Researcher: The surface to be covered takes in the target's N-terminal strand, the loop after it, and neighbouring helices and strands. The target is a bacterial VapC family toxin from a type II toxin-antitoxin system, and the minibinder has 92 residues.

Target sequence: MTLYVLDSDHLSLHQRGHEPLRKRLLTISPGQIAITIVSAEELLRGRLAQIRRADKPESRVEAYLWLSKTVDFLCGFTVLKFDEQAEIQF

Starting binder: QTYRVEVAEAEDEDGRPVRMIVAIDDDGEIIPFLVPAADLRDAARNGTVTRDGDNFILRYQAGDTEVIVLPSERTMRRYRRRYRGFRPVRVR

Modelled complex:
Amino acid sequence: MTLYVLDSDHLSLHQRGHEPLRKRLLTISPGQIAITIVSAEELLRGRLAQIRRADKPESRVEAYLWLSKTVDFLCGFTVLKFDEQAEIQF
Amino acid sequence: QTYRVEVAEAEDEDGRPVRMIVAIDDDGEIIPFLVPAADLRDAARNGTVTRDGDNFILRYQAGDTEVIVLPSERTMRRYRRRYRGFRPVRVR
């Protein structure tokens, strides 16, 4: 079995619909893609910073929408090997 | 170009220790990779690094699983900014 570990840069491009990355990911079984907890942290940190900077109701709603989308996106990588990665010692 | 693969201890921006996999080229340049802590021993023992254009690829075997780690060049620059003081450590 081969497991491909993507980083936060690849995840950001995928979330934004970057076509060349999307085409490459289509050649890989969904069960073969994993992410690191650090990559997840990096994406979430960006969303939390966006929320802190939001000073208008419209901006705050959008910031929380992006956080929600990012959480849903990260949960889409619920492969068996990802659960094993969640046991990483600190 | 050949790369020596080792576990290294570094410090994050807050001075906290972190262990990473490093590939060391012939010039002594360090290319850091984040892997799960449980994989550090295997990656250091059997890991190989190759360069594909501007990207570095770490491959290692963990049990029955081949793991391929593909950080972008921008991520690599971010690691060099975030982590400092890379020192090789032994993992048994």

Modeller: All the structures and outcomes here are model predictions, with no experimental test behind them.

Researcher: The first trial is Arg82Tyr, in the binder's second helix. What does the arginine touch?

Modeller: The starting design has no reliable placement on the target, so no contacts can be assigned. With tyrosine, computed binding goes down. The placement stays uncertain, leaving no structural explanation, and we keep the starting design.

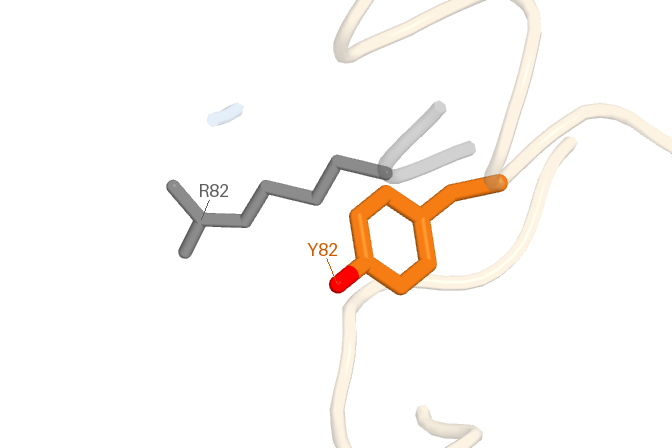
Arg82Tyr, with the old binder laid onto the new pose and no target residue near enough to draw; in close-ups, old side chains are gray, new ones orange and target residues blue. Throughout, dashed lines are the polar contacts of just the one model drawn; the text counts only contacts that most of the models share.

Researcher: What about Glu66Ser/Arg82Glu, in the sixth strand and second helix, again without known partners?

Modeller: This is a poorer predicted binder than the start. It also fails to settle on the target, and neither replacement can be singled out. Both are dropped.

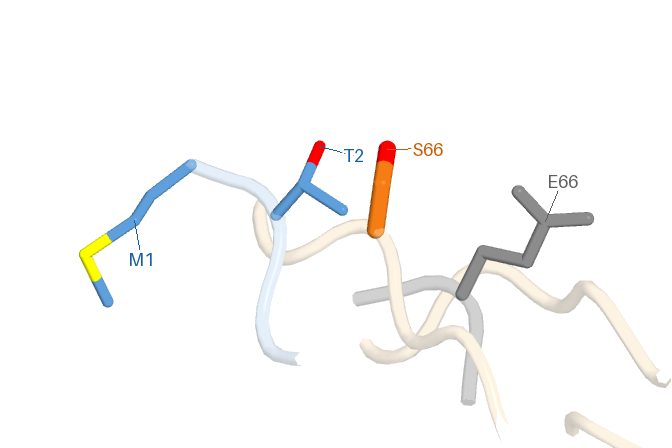
Glu66Ser beside target Met1 and Thr2.

Researcher: Pro71Ala changes another sixth-strand residue with no assignable contacts. How does it fare?

Modeller: It is predicted to bind far more tightly and becomes the working design. The binder now has a credible pose, although Ala71 only brushes target Asp7 and His10. The gain probably comes from the backbone: proline has no amide hydrogen and restricts the chain's shape, so removing it may let the strand pair properly with its neighbours.

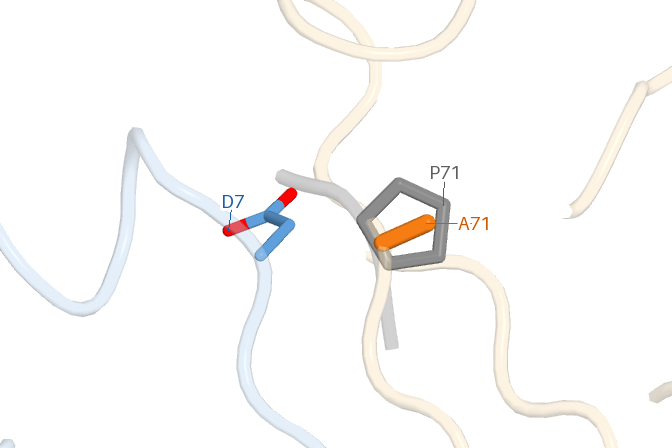
Pro71Ala beside target Asp7.

Researcher: Next is Pro17Ala/Val18Asp in the second strand. Pro17 grazes target Ile88, while Val18 has no consistent partner.

Modeller: Computed binding goes down, so neither is kept. Ala17 makes no lasting contact, and Asp18 just reaches target Phe82. Elsewhere, binder Arg82 loses its salt bridges to target Glu41 and Glu42. That loss may be the cost, but it cannot be pinned on either replacement.

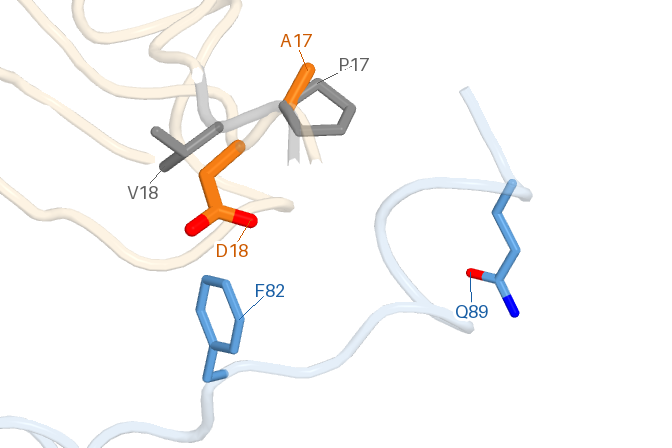
Pro17Ala/Val18Asp with target Phe82 and Gln89.

Researcher: In the first helix, Ala37 rests against target Gln85. What does Ala37Ser do?

Modeller: Predicted binding is about the same. Serine lies against target Asp83 and hydrogen-bonds to its backbone, which may only repay the cost of taking water away from those groups. Alanine stays.

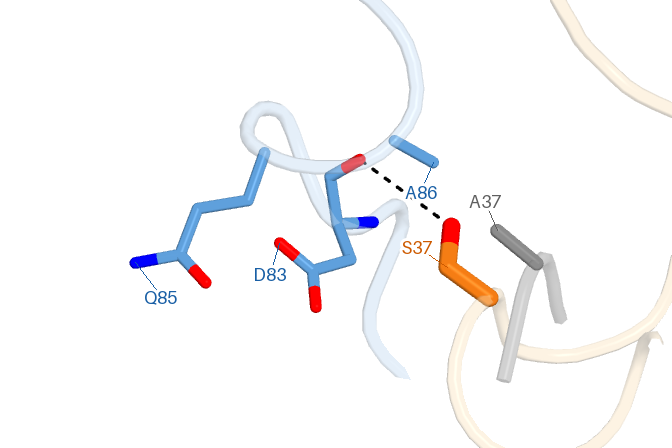
Ala37Ser with target Asp83, Gln85 and Ala86.

Researcher: And Glu66Ile? The glutamate's backbone pairs with target Met1 and Leu3, and it also packs against and hydrogen-bonds to target Thr2.

Modeller: There is no clear change in computed binding, and we retain glutamate. Isoleucine gives up the hydrogen bond to Thr2 but keeps the packing and backbone pairing. This suggests that strand pairing matters more here than the side chain's polarity.

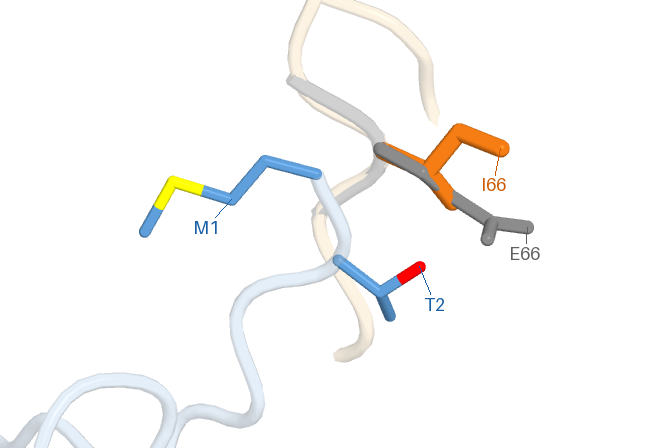
Glu66Ile with target Met1 and Thr2.

Researcher: Ile68Leu is on the same strand. Ile68 sits against target Thr2 and Tyr4, with backbone hydrogen bonds to target Leu3 and Val5.

Modeller: The two are comparable predicted binders, so isoleucine remains. Leucine preserves those backbone bonds and the Tyr4 contact. Packing against Thr2 disappears at both binder positions 66 and 68, as does the backbone bond from binder Asp64 to target Met1. That end of the pairing seems able to loosen at little cost.

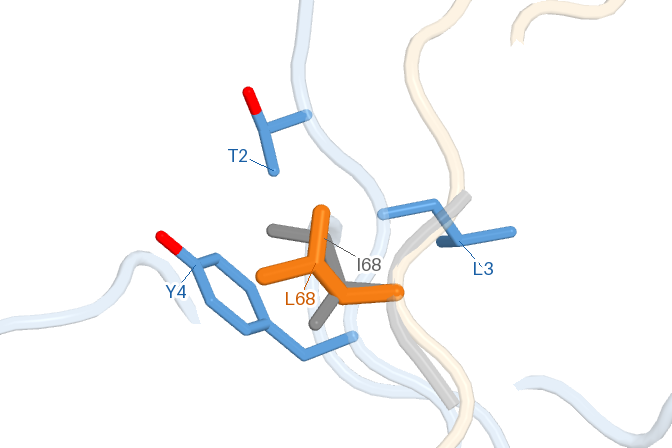
Ile68Leu with target Thr2, Leu3 and Tyr4.

Researcher: Asn55, in the fifth strand, hydrogen-bonds to target His10. What happens with Asn55Glu?

Modeller: The variant is predicted to bind more tightly, and Glu55 joins Ala71 in the working design. Glutamate keeps a hydrogen bond to His10, packs against it and adds a salt bridge to target Arg24. Its extra length and negative charge probably let it serve both partners.

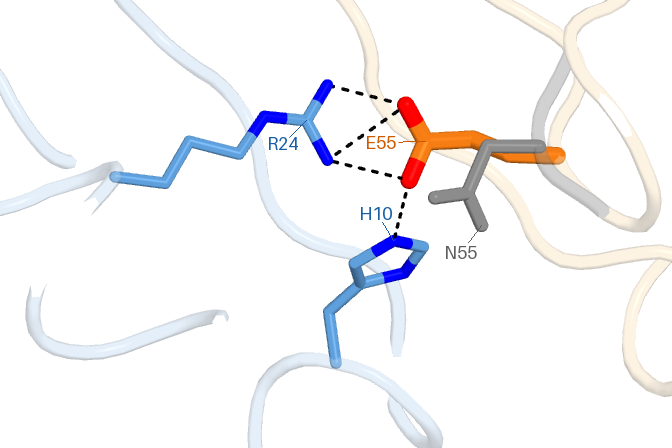
Asn55Glu with target His10 and Arg24.

Researcher: Ala38Ile enlarges a first-helix residue that has no regular contact with the target.

Modeller: Computed binding holds level. Isoleucine finds no stable partner either, so its added hydrophobic surface apparently goes unused. It is not adopted.

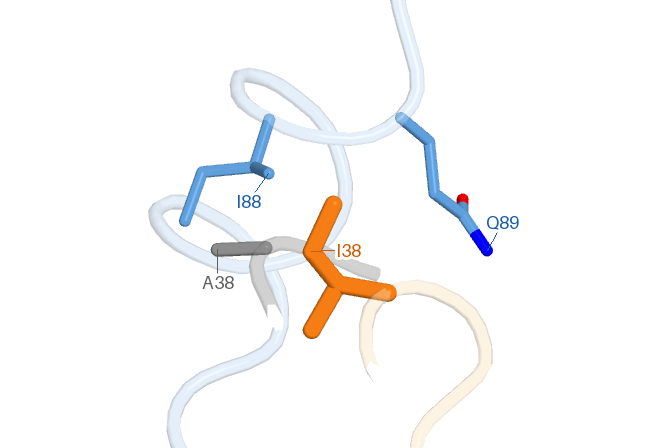
Ala38Ile with target Ile88 and Gln89.

Researcher: What of Arg92Thr, at the binder's C-terminus, where the arginine holds no lasting contact?

Modeller: It makes little difference to predicted binding. Threonine does not engage the target either, as might be expected at a loose chain end. We keep arginine.

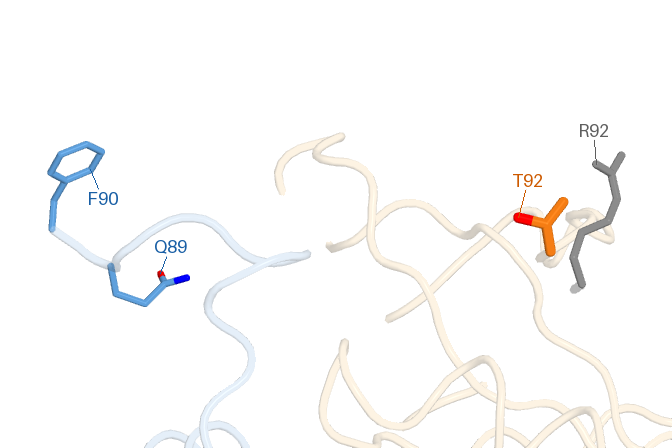
Arg92Thr with target Gln89 and Phe90.

Researcher: Now take Ala38Ile/Leu40Arg. Neither of the old first-helix residues touches the target consistently.

Modeller: This is a better predicted binder, and both replacements enter the working design. Arg40 forms a salt bridge with target Asp83, while Ile38 still has no partner. Since Ala38Ile alone changed little, the arginine is the likely source of the gain. Elsewhere, binder Ala71 settles against target Asp7 and binder Thr75 hydrogen-bonds to the backbone of target Asp9, though binder Glu66 stops packing against target Thr2.

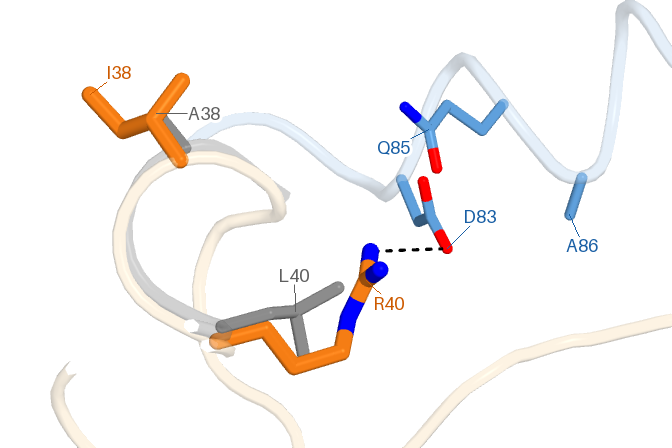
Ala38Ile/Leu40Arg with target Asp83, Gln85 and Ala86.

Researcher: Ser72Val is in the sixth strand. Ser72 hydrogen-bonds to target Asp7 and Asp9, packs against Asp9, and also bonds to Asp7 through its backbone.

Modeller: Computed binding goes down sharply, so serine stays. Valine keeps the backbone bond and lies against target Asp9 and His10, but has no hydroxyl to offer the aspartates. Placing a nonpolar group beside those carboxylates is probably costly. Binder Thr75 and Arg78 gain polar contacts with Asp9, but these evidently do not compensate. Packing is also lost between binder Val18 and target Phe82, binder Pro36 and target Leu80, and binder Arg74 and target Asp9.

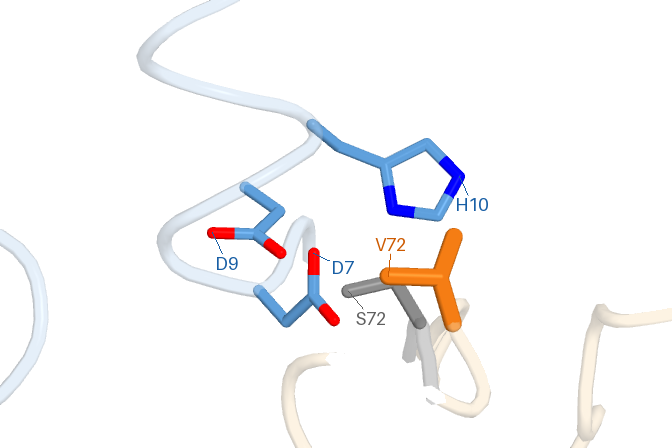
Ser72Val with target Asp7, Asp9 and His10.

Researcher: How about Val18Thr/Ala37Arg? In the working design, Val18 contacts target Phe82 and Ala37 contacts target Asp83.

Modeller: Predicted binding is essentially unchanged, and neither is carried forward. Thr18 loses steady contact with Phe82, while Arg37 rests against Asp83 without forming a salt bridge. An opposite charge nearby does not guarantee an ion pair. The effects could both be small, or they could cancel.

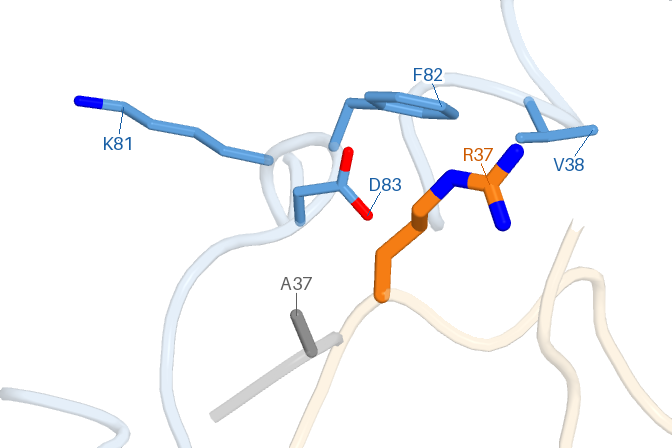
Ala37Arg, with the old binder laid onto the new pose, near target Val38, Lys81, Phe82 and Asp83.

Researcher: Ala37Ser/Arg78His changes both helices. Ala37 lies against target Asp83, and Arg78 only skims target Ser8 and Glu42.

Modeller: The result is an equivalent predicted binder, so the working design stands. Ser37 hydrogen-bonds to the backbone of Asp83, and His78 to Glu42. However, binder Arg74 loses its salt bridge to target Asp9, and binder Val18 leaves target Phe82. Gains and losses may simply balance.

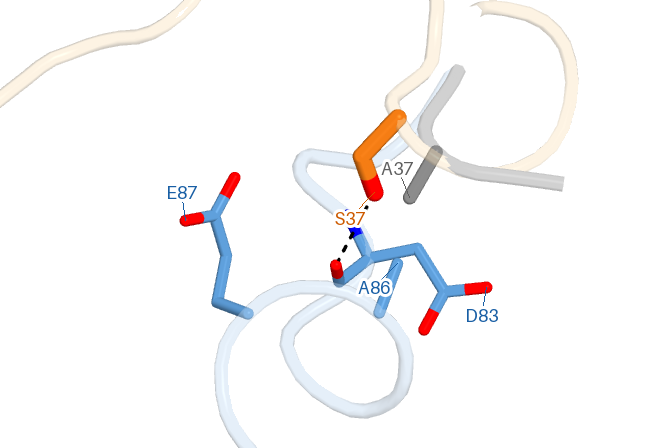
Ala37Ser with target Asp83, Ala86 and Glu87.

Researcher: What does Glu55His do? Glu55 packs against and hydrogen-bonds to target His10, and forms a salt bridge with target Arg24.

Modeller: It is predicted to bind much more weakly, and glutamate is retained. Histidine still lies against His10 but makes neither polar interaction. The neighbourhood loosens too: binder Leu70 comes off target His10, binder Ala71 off target Asp7, and binder Thr75 loses its bond to the backbone of target Asp9. Taken with the asparagine comparison, this suggests that the site rewards a hydrogen bond to His10, and more so with a negative charge for Arg24.

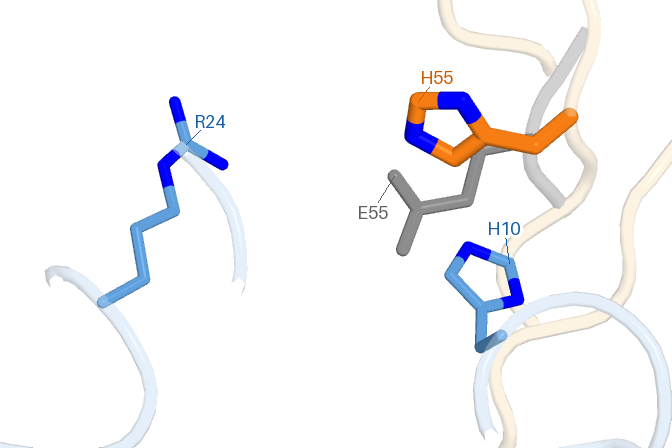
Glu55His with target His10 and Arg24.

Researcher: And Glu6Phe/Arg78His? Glu6, in the first strand, has no regular target partner, and Arg78 lightly touches target Ser8 and Glu42.

Modeller: Computed binding scarcely moves, so neither is kept. Phe6 finds no lasting contact. His78 again hydrogen-bonds to Glu42, and binder Arg74 again loses its salt bridge to target Asp9, which hints at a trade. Binder Leu70 gains a backbone hydrogen bond to target His10 and packing against target Arg24, without evident net benefit.

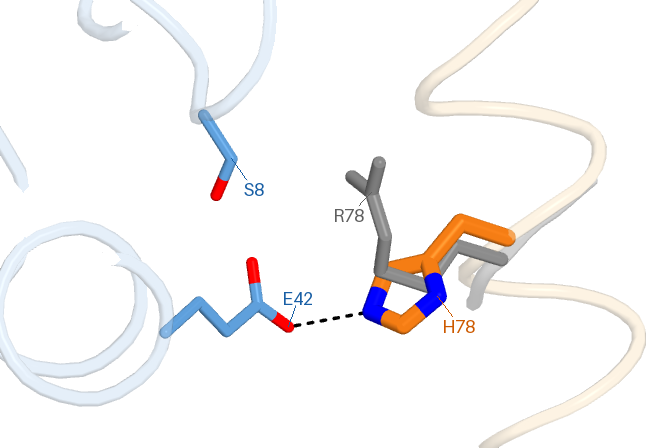
Arg78His with target Ser8 and Glu42.

Researcher: Which design comes out best overall?

Modeller: The one carrying Ala38Ile/Leu40Arg/Asn55Glu/Pro71Ala. It is a far better predicted binder than the start, with a confidently modelled interface.

Its sequence is: QTYRVEVAEAEDEDGRPVRMIVAIDDDGEIIPFLVPAIDRRDAARNGTVTRDGDEFILRYQAGDTEVIVLASERTMRRYRRRYRGFRPVRVR

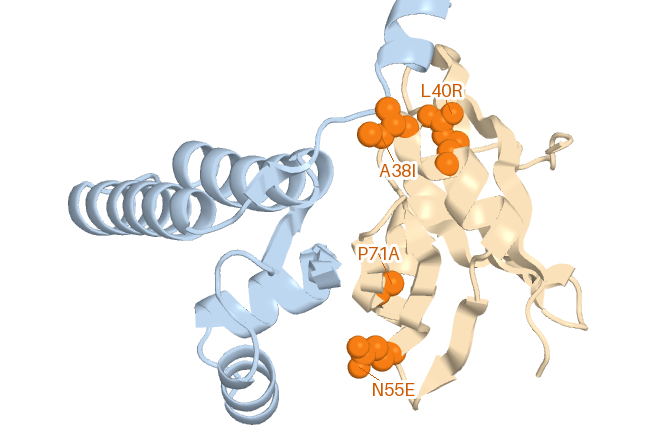
The whole final complex, with the target pale blue, the binder pale orange and the side chains that differ from the start as orange spheres.

Researcher: So what does this target want from a binder?

Modeller: The predictions favor a strand that pairs with the target's N-terminal strand. The backbones of binder Asp64, Glu66, Ile68 and Leu70 bond along the target from Met1 to Asp7. Hydrophobic side chains at binder positions 68 to 70 cover target Tyr4, Val5, Leu6 and His10, while binder Leu34, Pro36 and Val18 add packing against target Val38, Leu80 and Phe82, respectively.

Around that strand, they favor matched polar groups: a small hydroxyl at binder position 72 for target Asp7 and Asp9, glutamate at 55 for target His10 and Arg24, and arginine at 40 for target Asp83. Binder Arg74 and Thr75 also engage the Asp7 and Asp9 patch. Binder Glu13 pairs with target Arg45, and binder Arg82 with target Glu41 and Glu42, despite the like charge of Arg45 close by.

Binder positions 37, 38, 66 and 92 appear tolerant of the side chains tried. The predictions argue most strongly against proline at 71, valine in place of the hydroxyl-bearing serine at 72, and histidine in place of the acid at 55.